User: How can a small helical binder grip a surface where hydrophobic side chains lie among acidic ones? The target is a globin domain-containing protein from aphids (Aphididae), and the binder has 94 residues.

Target sequence: MASSLSPLQISQLRDSWSVLAQDPTKLASALVIRLFKENPEYQSLFKRLKNLSMDELASNPQFISHASKVGAALGSTIDHLDKPEELETILTNLGIKHKKYGLTPKHFQVIGNVLVSMIAEAIGDSDPELLDLWKSSLSSVLNIVIAACNN

Starting binder: SEELRLELLKQMARTAARKARIRLAAARRNGEVSGEDTRALADLVGKLQRIAANPGDPSAPDEFRKAKERFRKVRERIASPGFEKLLQEEVAKA

Backbone model:
């Protein structure tokens, strides 16, 4: 992880993250709502949320609480990009925890794809190198989470 | 969203302009950097600042992509241990 990211690359990820996630809960809410719209079966994993419309989710306190935790986890990942051993521990623990909730490697892959799509839409055509950096960095992060989640 | 896209382009252009401006300051102190490369840096600062001022311009994404590529080429041409020392001094002032 650290050997594949230069200080300049970490700075580029952090600078763009600060814009993408000025409000991390709002970013994460958009991610999870998009995830549920594109993959409705994922909503049923959340018993308290499974019968809510997308409009009802946006204001639901349990959803907002979960989205806040998702946003914080993404932010923590960015904050630890220069600390690869700590990052690996954080991501491994995340994967182990979510395996207990019934999440599979495929669930994490789909979540990653949705996040990449949102970032790609924000970057558009202006910065293909930054988009490629996000894609490769998120792939590396997801591989650690998925390995910990997998049997 | 369109608002997020415009804000991201604005901030990327501001960051690139700042980096180009710092290099321009270093280039003016370093007699080994050509006048052509110094003028290219000054031109890049101006272009990047204009993109940041109007990220909604339809040409802005293409202009930013081209400016970043030109900036990369200039950075490669002016790289040297002497330039790097001056660059670090200018960064410390920021």
């Amino acid at each position: 992880m650290a050997s594949s990211l230069s200080p300049l690359q970490i700075s580029q990820l952090r600078d763009s993250w600060s814009v993408l996630a000025q409000d991390p809960t709002k970013l994460a809410s958009a991610l999870v709502i998009r995830l549920f719209k594109e993959n409705p079966e994922y909503q049923s994993l959340f018993k308290r949320l499974k019968n809510l419309s997308m409009d009802e989710l946006a204001s639901n306190p349990q959803f907002i609480s979960h989205a806040s935790k998702v946003g914080a986890a993404l932010g923590s990942t960015i904050d630890h990009l220069d600390k690869p051993e700590e990052l690996e521990t954080i991501l491994t623990n995340l994967g182990i925890k979510h395996k207990k909730y019934g999440l599979t490697p495929k669930h994490f892959q789909v979540i990653g794809n949705v996040l990449v799509s949102m970032i790609a839409e924000a970057i558009g055509d202006s910065d293909p190198e930054l988009l490629d950096l996000w894609k490769s960095s998120l792939s590396s992060v997801l591989n650690i989470v998925i390995a910990a989640c997998n049997n | 969203s369109e608002e997020l896209r415009l804000e991201l382009l604005k901030q990327m252009a501001r960051t690139a302009a700042r980096k180009a401006r710092i290099r321009l300051a270093a280039a003016r102190r370093n007699g080994e950097v050509s006048g052509e490369d110094t003028r290219a840096l000054a031109d890049l600062v101006g272009k990047l600042q204009r993109i940041a001022a109007n990220p909604g311009d339809p040409s802005a994404p293409d202009e930013f992509r081209k400016a970043k590529e030109r900036f990369r080429k200039v950075r490669e041409r002016i790289a040297s241990p002497g330039f790097e020392k001056l660059l670090q001094e200018e960064v410390a002032k920021a």

Expert: It has to cover the nonpolar groups while leaving the charges either in water or with a partner. Every structure and outcome here is computed, and none is measured. In the starting model, the binder's first helix lies against target S16, V19, L20, A122 and I123, while its third helix meets the target loop around S126 and D127. Each variant is compared with the parent sequence, meaning the best design so far.

User: Does R5I make the binder less sticky toward the target?

Expert: Yes, it is predicted to be far less sticky. Binder R5, in helix 1, rests against target A122, and with isoleucine the binder finds no reliable placement. A shorter, branched side chain may lack the reach or polarity this position needs.

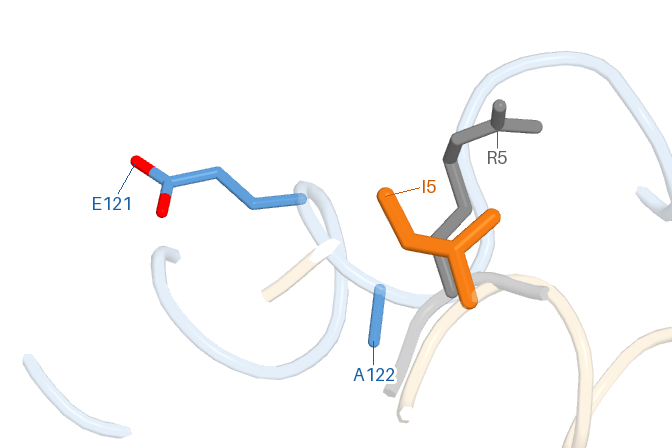
R5I is shown with the old side chain in gray, the new one in orange, and target E121 and A122 in blue. Only one of the repeated predictions is pictured each time, with dashes for its possible hydrogen bonds; only those that persist from model to model count as bonds in the text.

User: Does L4W improve or worsen binding?

Expert: Neither; the prediction looks neutral, so leucine stays. Binder L4, in helix 1, touches target V19, L20 and A122, whereas tryptophan reaches target L27 and A30. One set of nonpolar contacts seems to substitute for another.

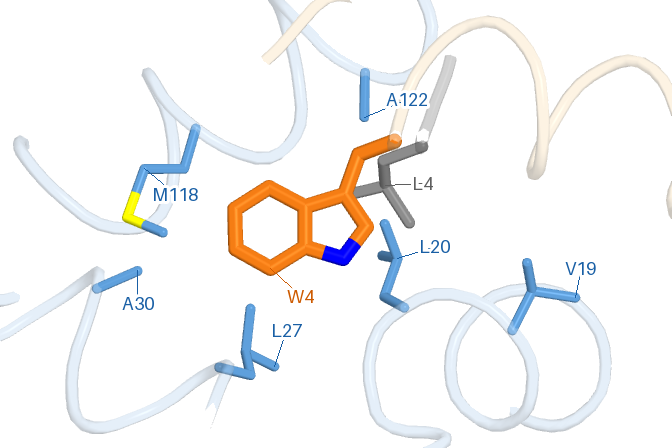
L4W is shown with target V19, L20, L27, A30, M118 and A122.

User: Is E7S a stronger or weaker binder than the parent sequence?

Expert: Neither; its computed binding is about equal, and it is not kept. Binder E7, in helix 1, leans on target V19, which serine only grazes, while binder M12 gains target L130. The glutamate appears dispensable.

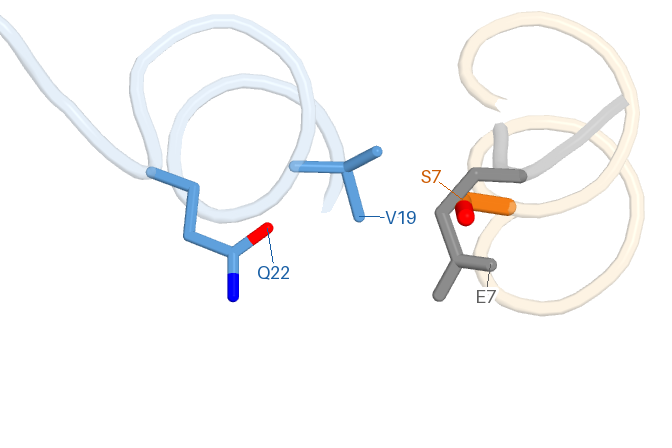
E7S is shown with target V19 and Q22.

User: With K68R, does the binder lose stickiness?

Expert: Yes, a large loss is predicted. Binder K68, in helix 3, lies against target D127 and forms a salt bridge with it. Arginine keeps the charge, yet no convincing complex emerges. Its broader guanidinium group may fit poorly beside this loop.

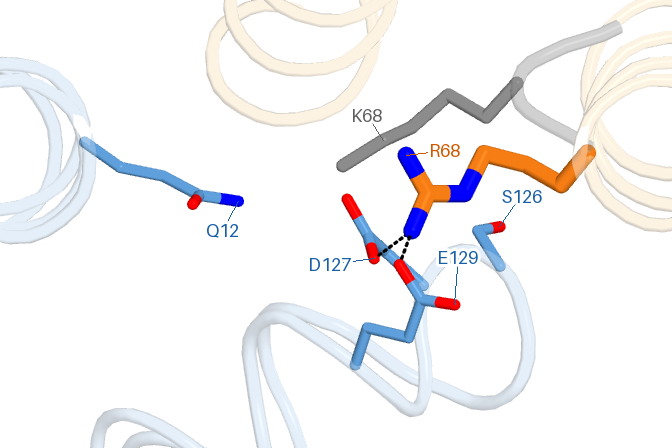
K68R is shown with target Q12, S126, D127 and E129.

User: Does L4E help binding or hurt it?

Expert: It hurts modelled binding badly. Binder L4 covers target V19, L20 and A122, and with glutamate the docking becomes uncertain. Since tryptophan is tolerated here, the likely problem is a charge that must shed water against a nonpolar patch.

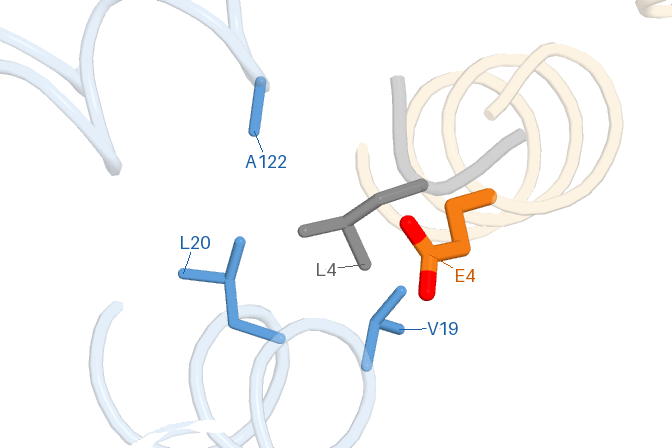
L4E is shown with target V19, L20 and A122.

User: Which describes R5Y, stronger or weaker?

Expert: Far weaker, by prediction. Binder R5's contact with target A122 gives way to a complex with no dependable arrangement. Neither an aromatic ring nor isoleucine replaces arginine, suggesting that its flexibility or charged tip matters more than bulk.

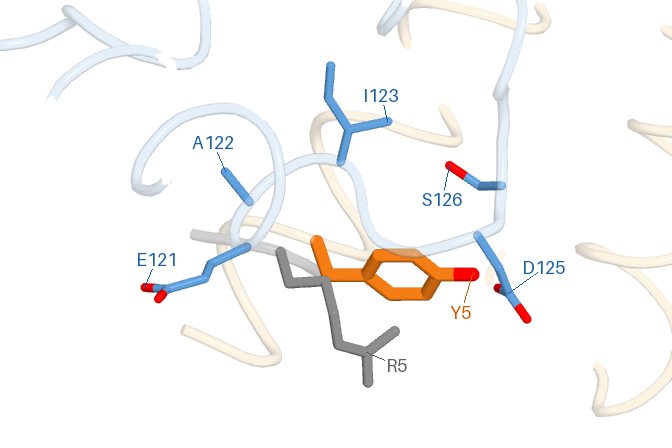
R5Y is shown with target E121, A122, I123, D125 and S126.

User: Is the P58G variant less sticky?

Expert: No, it is predicted to be far stickier, and it becomes the parent sequence. Position 58 is in a binder loop, where neither residue keeps contact with the target. Elsewhere, binder Q11 gains target D15, and binder M12 gains target I123 and L130. Binder P61, R65 and K68 stop nestling against target S126, P128 and D127, respectively. Glycine frees a backbone that proline restricts, which may let the helices settle differently.

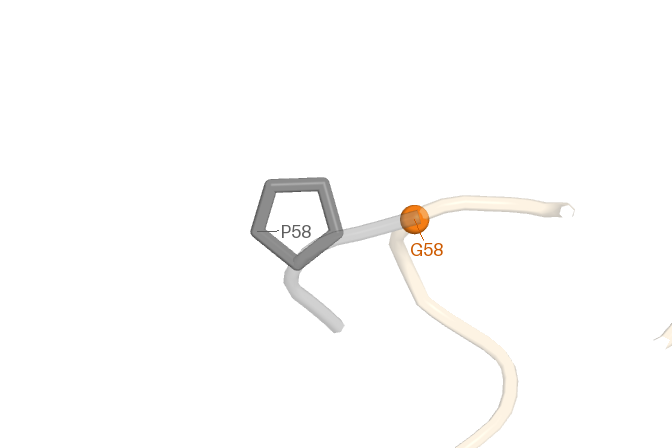
P58G is shown with no target residue near enough to draw.

User: Does R65S improve or worsen binding?

Expert: It greatly worsens computed binding. In the new parent sequence, R65 of helix 3 rests on target S126, but serine only brushes target D125 and S126. Binder M12, T15 and K68 also lose packing against target I123, D15 and E129, respectively. The long side chain may help brace the wider interface.

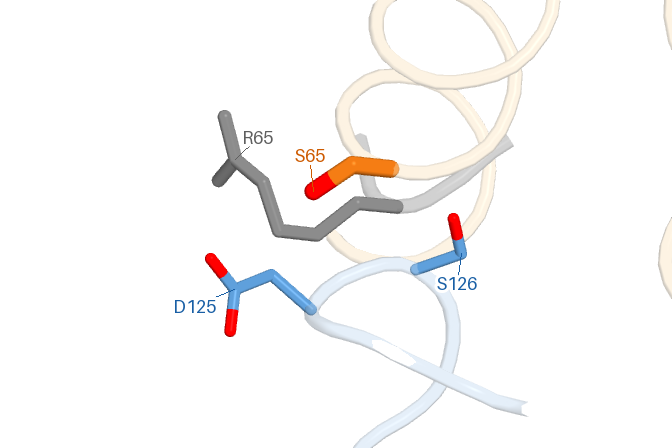
R65S is shown with target D125 and S126.

User: Is R75K stronger or weaker than the parent sequence?

Expert: It is expected to be much weaker. Binder R75, in helix 3, forms a salt bridge with target E129, while lysine holds no lasting contact. Binder K68 regains packing on target D127, but binder Q11, M12 and T15 lose theirs on target D15, I123 and Q12. Arginine's extra reach probably matters, since the charge is unchanged.

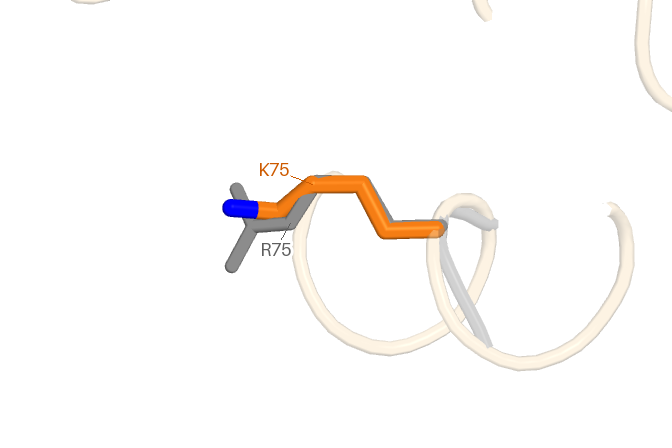
R75K is shown with the old binder laid onto the new pose and no target residue near enough to draw.

User: Does L8W make the binder less sticky?

Expert: Yes, far less in the model. Binder L8, in helix 1, sits among target S16, V19, A122 and I123. Tryptophan adds target L20 and L130, but the binder shifts. Its M12 picks up target S16 and V19 and its K19 hydrogen bonds to target S11, while its L4, R5 and Q11 lose target V19, A122 and D15. The ring seems too large to fit without displacing its neighbors.

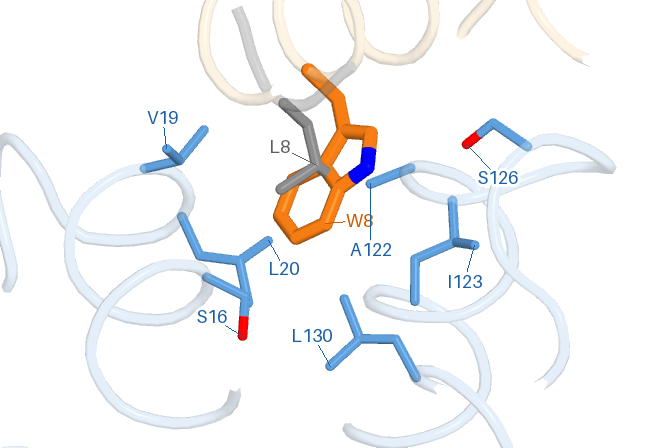
L8W is shown with target S16, V19, L20, A122, I123, S126 and L130.

User: What does E7A do to binding?

Expert: It improves predicted binding and joins P58G in the parent sequence. Both residues at this helix 1 position only skim target V19, so the contacts do not explain the gain. Alanine favors a helix more than serine does, which could distinguish it from E7S, though that variant has a different parent.

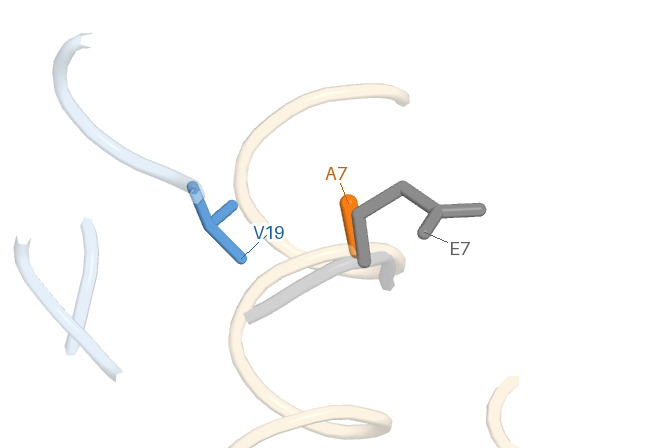
E7A is shown with target V19.

User: Is R5H a stronger binder or a weaker one?

Expert: A weaker one, as computed. Binder R5 now touches target A122 and hydrogen bonds to the backbone of target E121. Histidine keeps the A122 contact and bonds to that residue's backbone instead, while binder M12 and R65 lose target I123 and S126. Retaining a backbone bond may soften the loss, but arginine remains preferred.

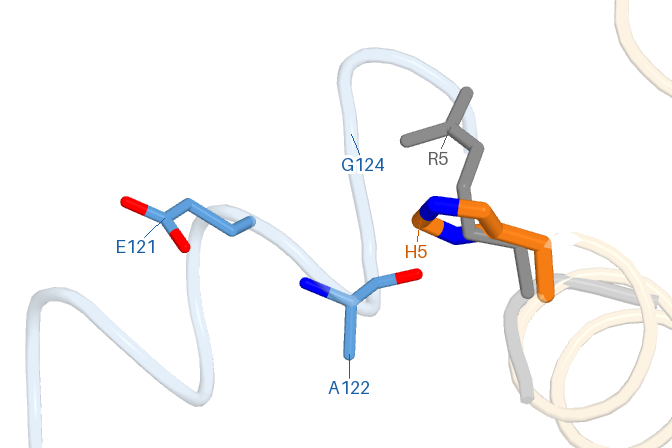
R5H is shown with target E121, A122 and G124.

User: Does stickiness drop with F64H?

Expert: Yes, predicted stickiness drops sharply. Binder F64, in helix 3, lies over target S126 and D127, whereas histidine scarcely reaches S126. Binder L4 loses target A122, and binder T15 loses both its packing and its hydrogen bond with target D15. A smaller, more polar ring apparently supports this interface less well.

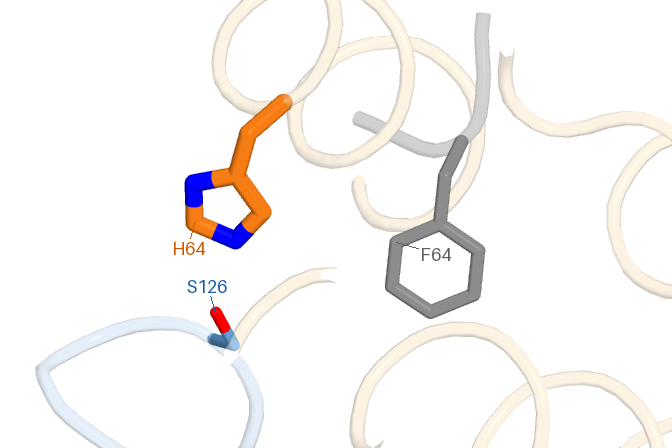
F64H is shown with target S126, the old binder laid onto the new pose.

User: Does L86I improve or worsen binding?

Expert: Neither; it is modelled as neutral and is not carried forward. Neither side chain at this helix 4 position steadily engages the target, and their similar chemistry probably leaves the fold undisturbed.

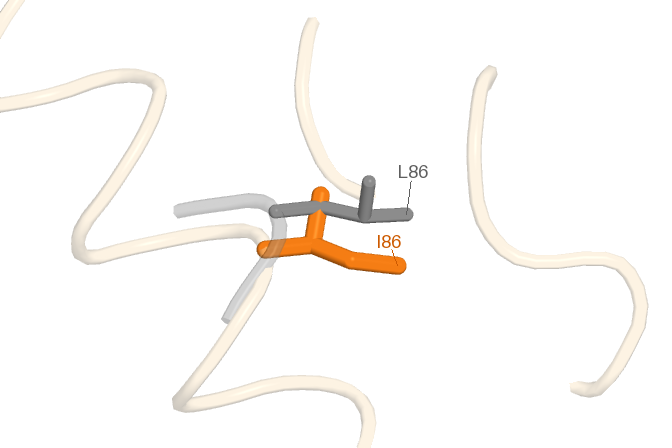
L86I is shown with no target residue near enough to draw.

User: Which fits K19D, stronger or weaker?

Expert: Stronger, by prediction, and the mutation enters the parent sequence. Binder K19, in helix 1, touches target L8 and hydrogen bonds to target Q12. Aspartate keeps the first contact and loses the bond, while binder V91 gains target P7. The shorter side chain may let helix 4 approach, or its charge may ease repulsion within the basic first helix.

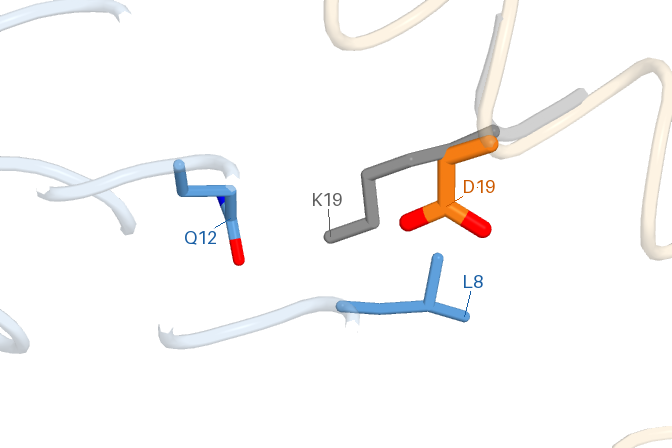
K19D is shown with target L8 and Q12.

User: Does R23V leave the binder less sticky?

Expert: No, it is predicted to be about equally sticky, so arginine stays. Binder R23, in helix 1, just grazes target L8, and valine makes no consistent contact. Binder D19 gains a hydrogen bond to target Q12 as binder L87 loses target L8, changes that may offset each other.

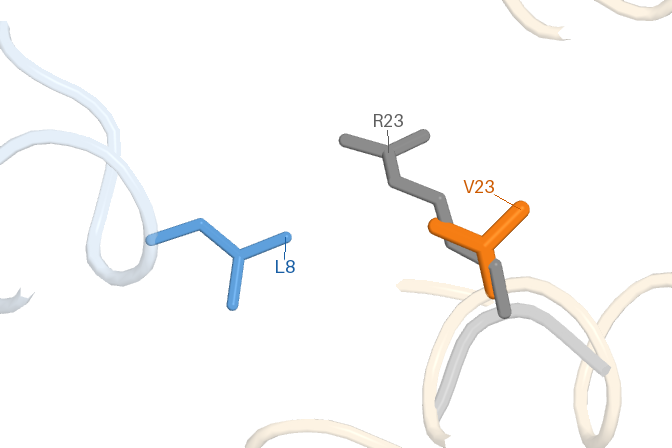
R23V is shown with target L8.

User: Which design is best overall?

Expert: The one carrying E7A, K19D and P58G. It is predicted to bind far better than the start, and its interface is modelled with confidence.

Final sequence: SEELRLALLKQMARTAARDARIRLAAARRNGEVSGEDTRALADLVGKLQRIAANPGDGSAPDEFRKAKERFRKVRERIASPGFEKLLQEEVAKA

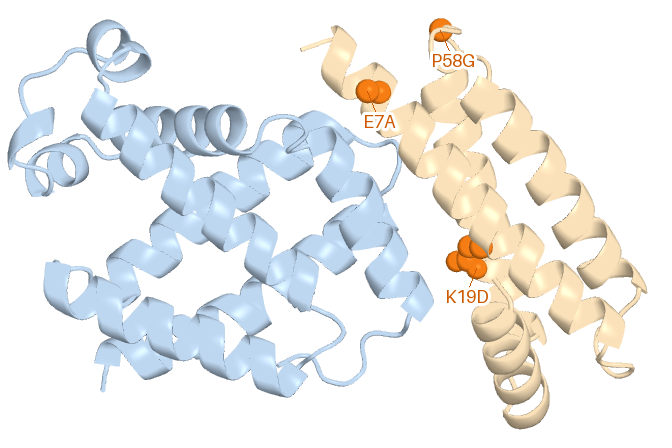
The whole final complex shows the target in pale blue and the binder in pale orange, with side chains that differ from the start as orange spheres.

User: What does this target want from a binder?

Expert: The predictions favor nonpolar side chains at binder L4, L8 and M12, covering target V19, A122, I123 and L130. Position 4 tolerates tryptophan, while position 8 prefers leucine. Beside them, arginine is favored at binder position 5, and binder F64 and R65 supply a nonpolar ring and a long side chain against the target loop at S126.

The target's acids have polar partners in the model. Binder T15 and R18 meet target D15, binder K68 bridges target D127 and E129, and binder R75 also pairs with E129. Binder D19, L87 and V91 cover the patch at target P7 and L8. Of these interface positions, 12, 15, 18, 87 and 91 are supported by modelled contacts alone, with no mutation testing them.

The predictions also favor binder glycine at 58, alanine at 7 and aspartate at 19, although these touch the target little or not at all. They argue against a negative charge at 4, extra bulk at 8, and smaller polar replacements at 64 or 65. They also disfavor treating the basic residues as interchangeable: lysine is preferred at 68 and arginine at 75.